# A nanobody against a TOBE domain

The target is a TOBE domain-containing protein from a Kiritimatiellia bacterium.

Target sequence: MNFFTGTIEPAEGGLWFNEGGFRVRLSDELAARADAWSGKEVVFGIRPEDIADTLYVGNPAPDHCLKARVDVIEPMGAEVFIYFTTGRHSFVARMNTTEQAEVNQELSLIFSMKKAHLFHPETGARLA

Starting nanobody: EVQLQASGGGLVQAGGSLRLSCAASRSLSELIAMGWYRQAPGKQRELVASIFGETTILYPDSVKGRFAISRDNAENTVYLQMNSLKPEDTAVYYCNTMDEDLEEFWGQGTQVTVSS

Every structure and outcome here comes from computation, and none from experiment. Residues are numbered sequentially along each chain, not by an antibody scheme.

The starting nanobody covers a largely hydrophobic face. In CDR1, I32 rests on target M1 and F3. In CDR2, F52, T56 and L58 together cover target F3, V43, F119 and P121. In CDR3, M98 and L102 meet around target F119, while the backbone of E100 hydrogen-bonds to target R47. Framework residues Y37 and L47 lie along the target loop from P121 to G124.

Each mutant carries swaps made in the current lead, the best nanobody so far, and is compared with it.

## Around target F3 and V43

Problem: I32 touches target M1 and F3, F52 touches target F3, V43 and F119, and E100 bonds to target R47. What does I32W/F52V/E100Q do?

Solution: The predicted loss is large, and the mutant has no reliable placement. Tryptophan may crowd the interface, valine may leave a hollow, and glutamine removes a charge, but their effects cannot be separated.

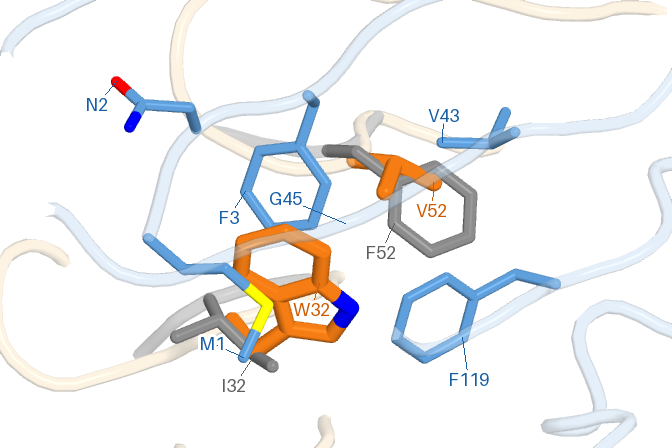
F52V and I32W overlaid on the earlier pose near target M1, F3, V43 and F119, with old side chains gray, new ones orange and target residues blue. Each close-up shows one of several predicted models, with close polar atoms joined by dashes; some don't hold up in repeat predictions, and the text doesn't count them.

Problem: L58 lies against target V43 and P121, and I32 against target M1 and F3. How does I32W/L58R fare?

Solution: It is predicted to destabilize the complex severely, leaving the binding mode uncertain. Arginine brings charge to a nonpolar patch, though the bulky tryptophan is again a suspect.

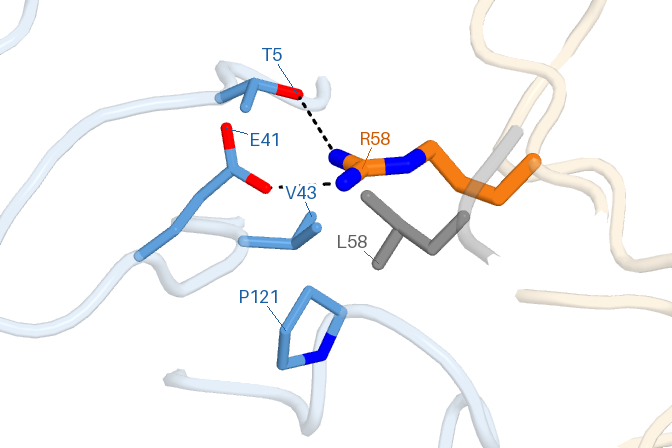
L58R beside target V43 and P121.

Problem: F52 and T56 both contact target F3 and V43. What follows from F52K/T56L?

Solution: This pair is expected to hurt badly, and no trustworthy pose emerges. Replacing a ring with a charge among hydrophobic residues is the likelier cause, although leucine may also fit poorly.

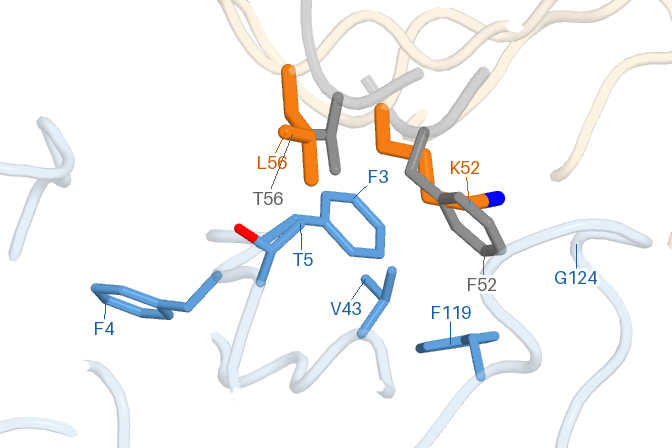
F52K and T56L near target F3, V43 and F119.

## CDR3 and its neighbors

Problem: I32 meets target M1 and F3, T56 meets target F3 and V43, and L102 meets target H117, F119 and R126. What about I32A/T56V/L102F?

Solution: The result is a predicted gain, and this mutant becomes the current lead. F102 keeps the leucine's partners and adds target M1. V56 keeps the threonine's partners, with a methyl replacing the hydroxyl, while A32 only grazes target F3. Elsewhere, E100 gains a hydrogen bond to the target M1 backbone and F52 reaches target G124, but Y37 and L47 lose some hold on the target loop. Better nonpolar packing is a plausible reason, though no single swap can claim the credit.

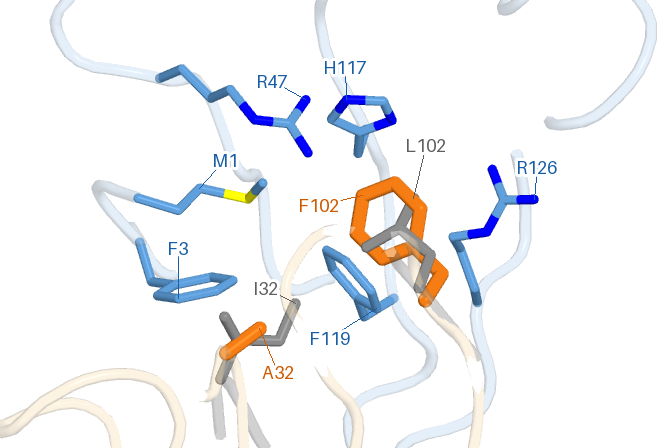
L102F and I32A with target M1, F3, H117, F119 and R126.

Problem: E100 now hydrogen-bonds to the backbone of target M1 and, through its own backbone, to target R47. What does E100Y change?

Solution: It is predicted to destabilize the complex. Tyrosine leans on target M1 but makes neither bond, and F102 loses its contact with that methionine. The ring's packing apparently cannot replace the glutamate's polar anchoring.

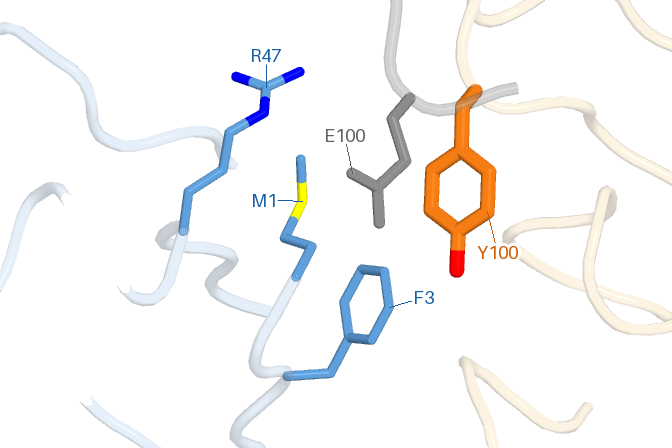
E100Y near target M1 and R47.

## CDR2 and the target F119–P121 stretch

Problem: L58 covers target V43 and P121. Where does L58Q leave the design?

Solution: A large predicted loss follows, with no dependable pose. Since this swap comes alone, it suggests that even an uncharged polar group suits this greasy patch poorly.

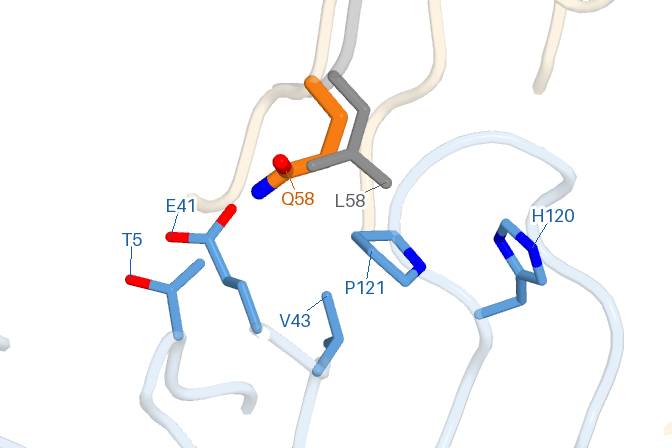
L58Q beside target V43 and P121.

Problem: F52 sits among target F3, V43, F119 and G124. What is the effect of F52Y, which adds only a hydroxyl?

Solution: That small addition is expected to hurt greatly, and the nanobody can no longer be placed with confidence. The ring's tip probably has neither room nor a hydrogen-bond partner for it.

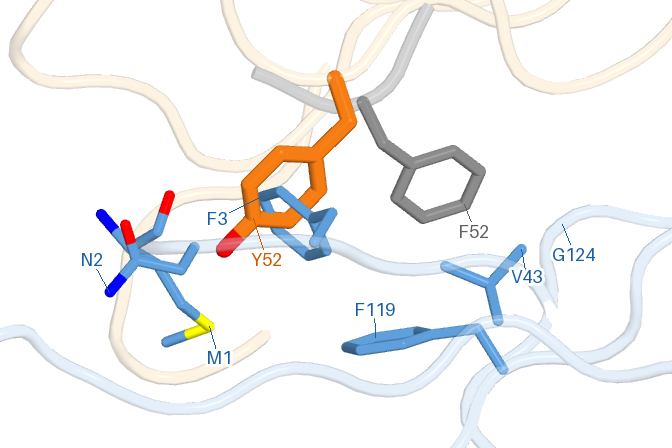
F52Y laid onto the earlier pose among target F3, V43, F119 and G124.

Problem: M98 rests on target F119, and D101 brushes target R47. How does M98F/D101K compare?

Solution: It brings a heavy predicted loss and no settled arrangement. A rigid ring may not fit where flexible methionine does, and lysine could repel the target arginine.

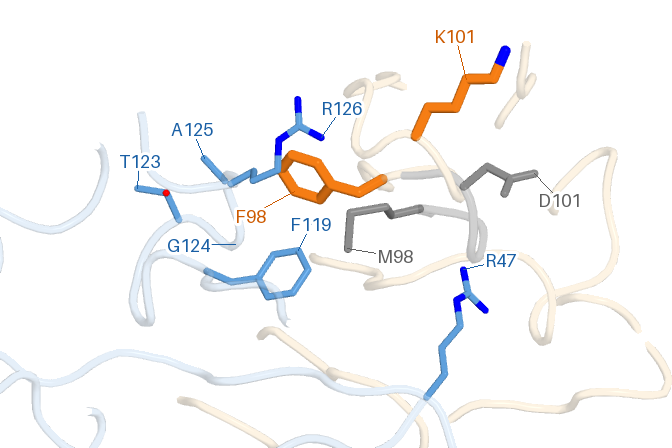
M98F and D101K near target R47 and F119.

Problem: V56 contacts target F3 and V43, and L58 contacts target V43 and P121. What comes of V56T/L58I?

Solution: The pair is predicted to destabilize the complex sharply, with no credible pose. Threonine returns a hydroxyl to a nonpolar surface, but the starting design accommodates it, so any penalty probably depends on its surroundings.

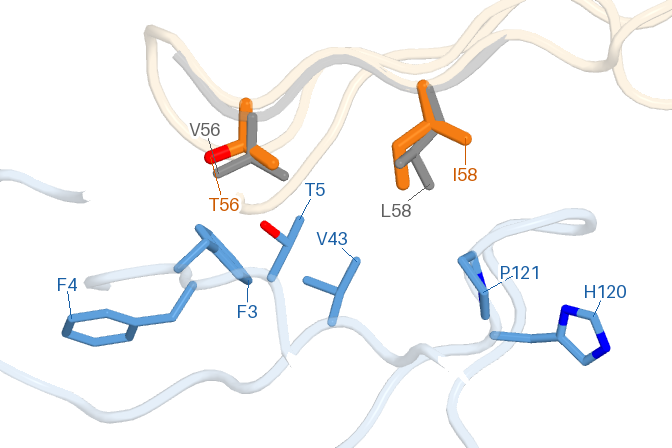
L58I and V56T laid onto the earlier pose near target F3, V43 and P121.

Problem: L31 has no lasting contact with the target, while L58 touches target V43 and P121. What does L31F/L58I give?

Solution: This combination is expected to help and becomes the current lead. F31 stays clear of the target, and I58 keeps only target P121. E100 now also packs against target M1, while framework D61 approaches the like-charged target E122. These contacts do not readily explain the gain. Isoleucine is evidently acceptable here, which casts suspicion on V56T, or its pairing with L58I, in the previous mutant.

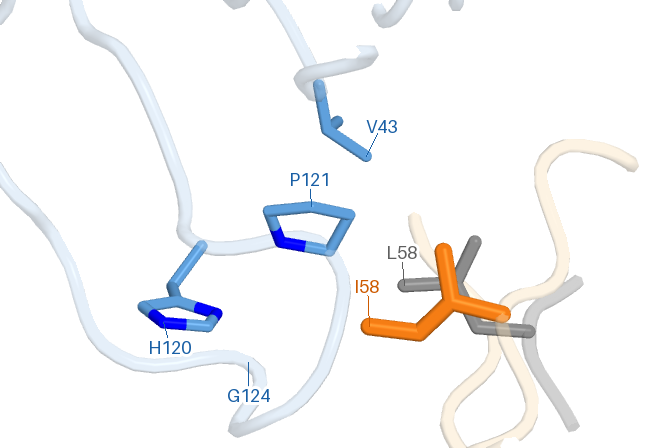
L58I near target V43 and P121.

## CDR1 and the flanks of CDR2

Problem: A32 now rests against target F3, which G53 just skims. What happens with A32F/G53I?

Solution: The predicted loss is large, and no convincing pose remains. Both swaps add bulk by the same target ring, so crowding is plausible. Losing glycine could also strain the CDR2 turn.

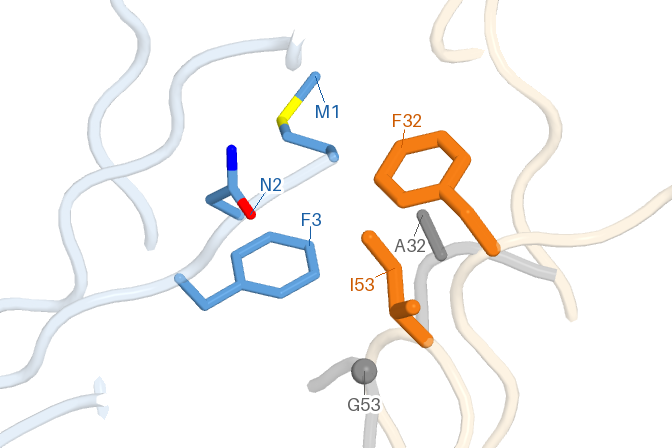
G53I and A32F near target M1 and F3.

Problem: A32 touches target F3, and F102 spans target M1, H117, F119 and R126. How does A32S/F102K turn out?

Solution: It is expected to hurt severely, leaving the placement unresolved. Both swaps make nonpolar contacts more polar, and lysine would sit near the positive target R126. Either could contribute.

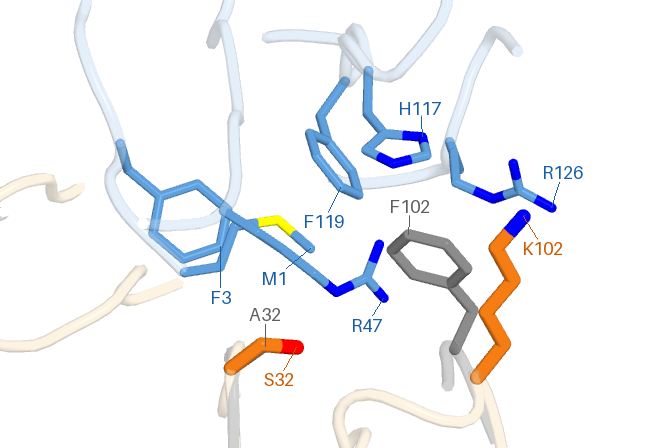
F102K and A32S laid onto the earlier pose with target M1, F3, F119 and R126.

Problem: I58 leans on target P121. What does shortening it with I58V do?

Solution: The prediction is essentially unchanged, and the current lead keeps isoleucine. Valine still reaches target P121, so the extra carbon seems to add little.

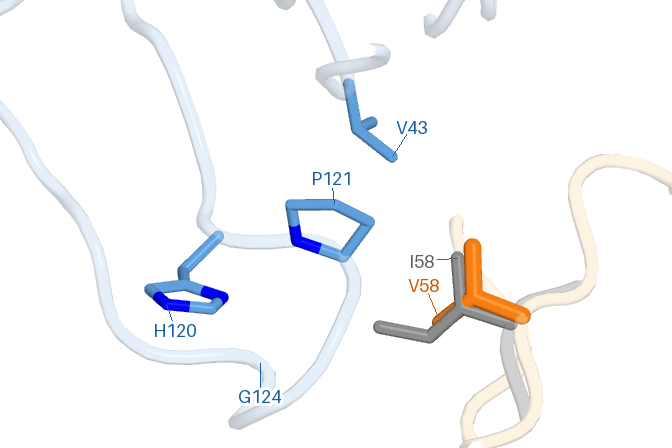
I58V beside target P121.

Problem: Y59 makes only glancing contact with target E122. What is the result of Y59S?

Solution: It is predicted to destabilize the complex greatly, and the pose becomes unreliable. So light a contact does not explain this. The tyrosine may instead support the nanobody's own structure around CDR2.

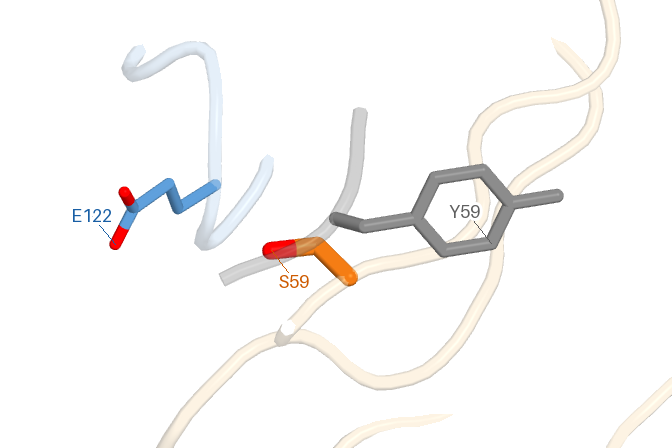
Y59S near target E122.

Problem: M34 makes no consistent contact with the target. How does M34V fare?

Solution: A predicted gain makes this mutant the current lead. V34 also stays off the target, but the backbone of D61 gains a hydrogen bond to target E122. Position 34 usually points into a nanobody's core, so valine may act indirectly by adjusting how the loops sit.

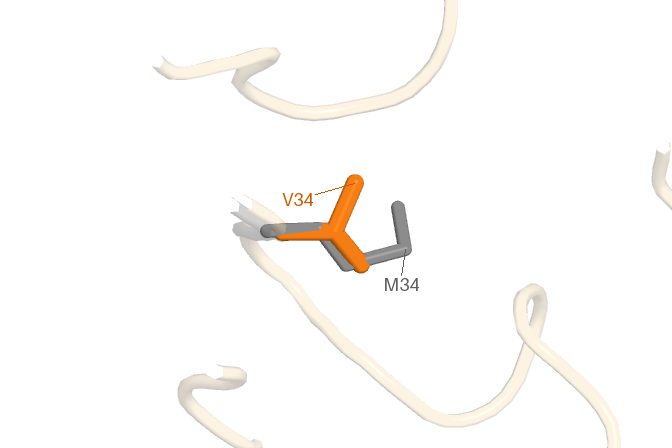
M34V, with no target residue close enough to be drawn.

## Across the hydrophobic face

Problem: F52 contacts target F3, V43 and F119, G53 grazes target F3, and F102 covers target M1, H117, F119 and R126. What does F52W/G53D/F102K do?

Solution: It gives a steep predicted loss with no well-defined pose. A larger ring and new charges all arrive on a mostly nonpolar face, and the blame cannot be apportioned.

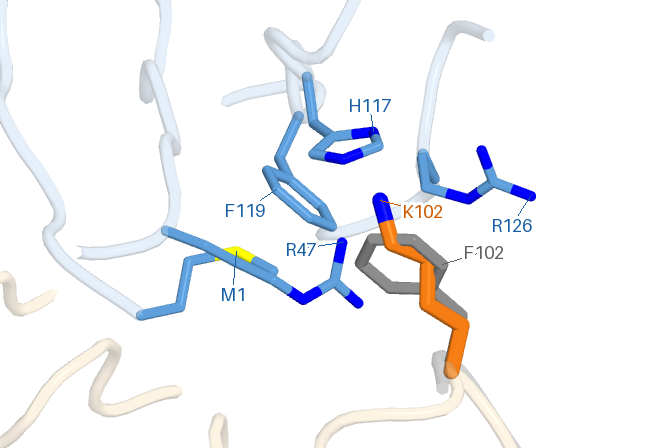
F102K laid onto the earlier pose near target M1, H117, F119 and R126.

Problem: A32 touches target F3, V56 touches target F3 and V43, and I58 touches target P121. What about enlarging each with A32I/V56I/I58Y?

Solution: This is expected to hurt considerably. The nanobody shifts: I32 still meets target F3, but I56 only brushes target V43, and Y58 moves to target T123. F52 trades target V43 for G124, and D61 loses its bond to target E122. The combined bulk probably pushes CDR2 out of position.

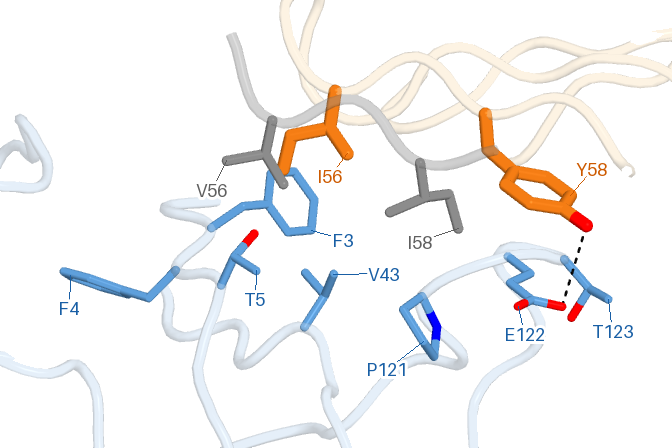
V56I and I58Y near target F3, V43, P121 and T123.

Problem: E100 bonds to target M1 and R47, while F102 lies on target M1, H117, F119 and R126. What follows from E100A/F102V?

Solution: The outcome is a large predicted loss. A100 scarcely reaches its former partners, V102 keeps all but target M1, and the bond from D61 to target E122 disappears. A new salt bridge between D101 and target R47 does not compensate. Releasing target M1 from both positions is a likely cause.

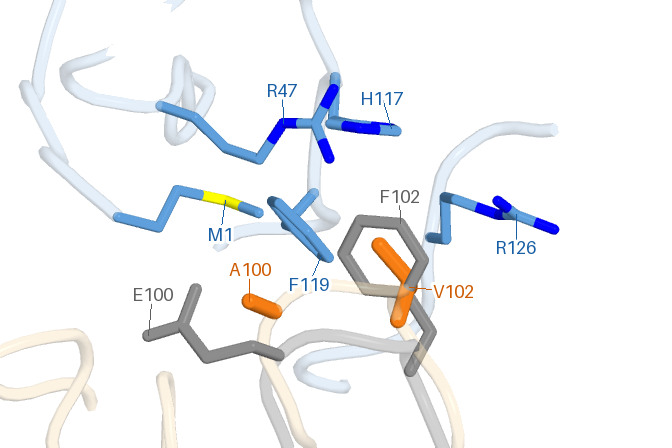
F102V and E100A with target M1, R47, F119 and R126.

## What this target wants

The best design overall carries L31F/I32A/M34V/T56V/L58I/L102F. It shows a large predicted gain over the start, and its interface is modelled with confidence.

Final nanobody: EVQLQASGGGLVQAGGSLRLSCAASRSLSEFAAVGWYRQAPGKQRELVASIFGETVIIYPDSVKGRFAISRDNAENTVYLQMNSLKPEDTAVYYCNTMDEDFEEFWGQGTQVTVSS

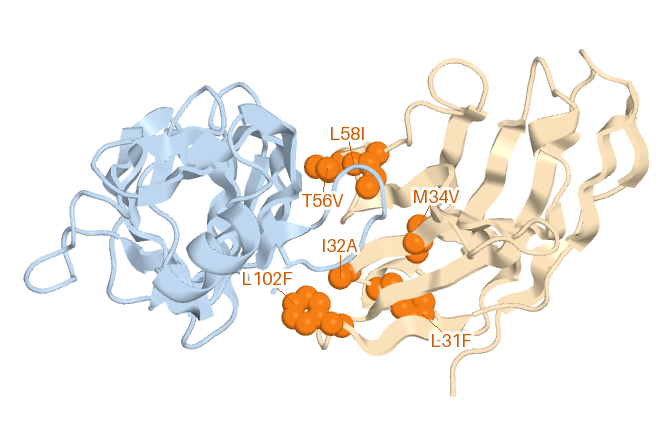
The final complex, with the target pale blue, the nanobody pale orange and side chains that differ from the start as orange spheres.

The predictions favor a closely fitted nonpolar surface over target F3, V43, F119 and P121. On the nanobody, that means phenylalanine at 52, valine at 56 and an aliphatic residue such as isoleucine or valine at 58, with a small alanine at 32 and methionine retained at 98. In CDR3, they favor phenylalanine at 102 across target M1, H117, F119 and R126, and glutamate at 100 bonding to target M1 and R47. At the interface's edge or away from it, they favor keeping Y59 and placing valine at 34.

The predictions disfavor a hydroxyl on the ring at 52, a polar side chain at 58 and tyrosine at 100. Less certainly, because those swaps come in groups, they also argue against large rings at 32, replacing G53, and lysine at 52 or 102.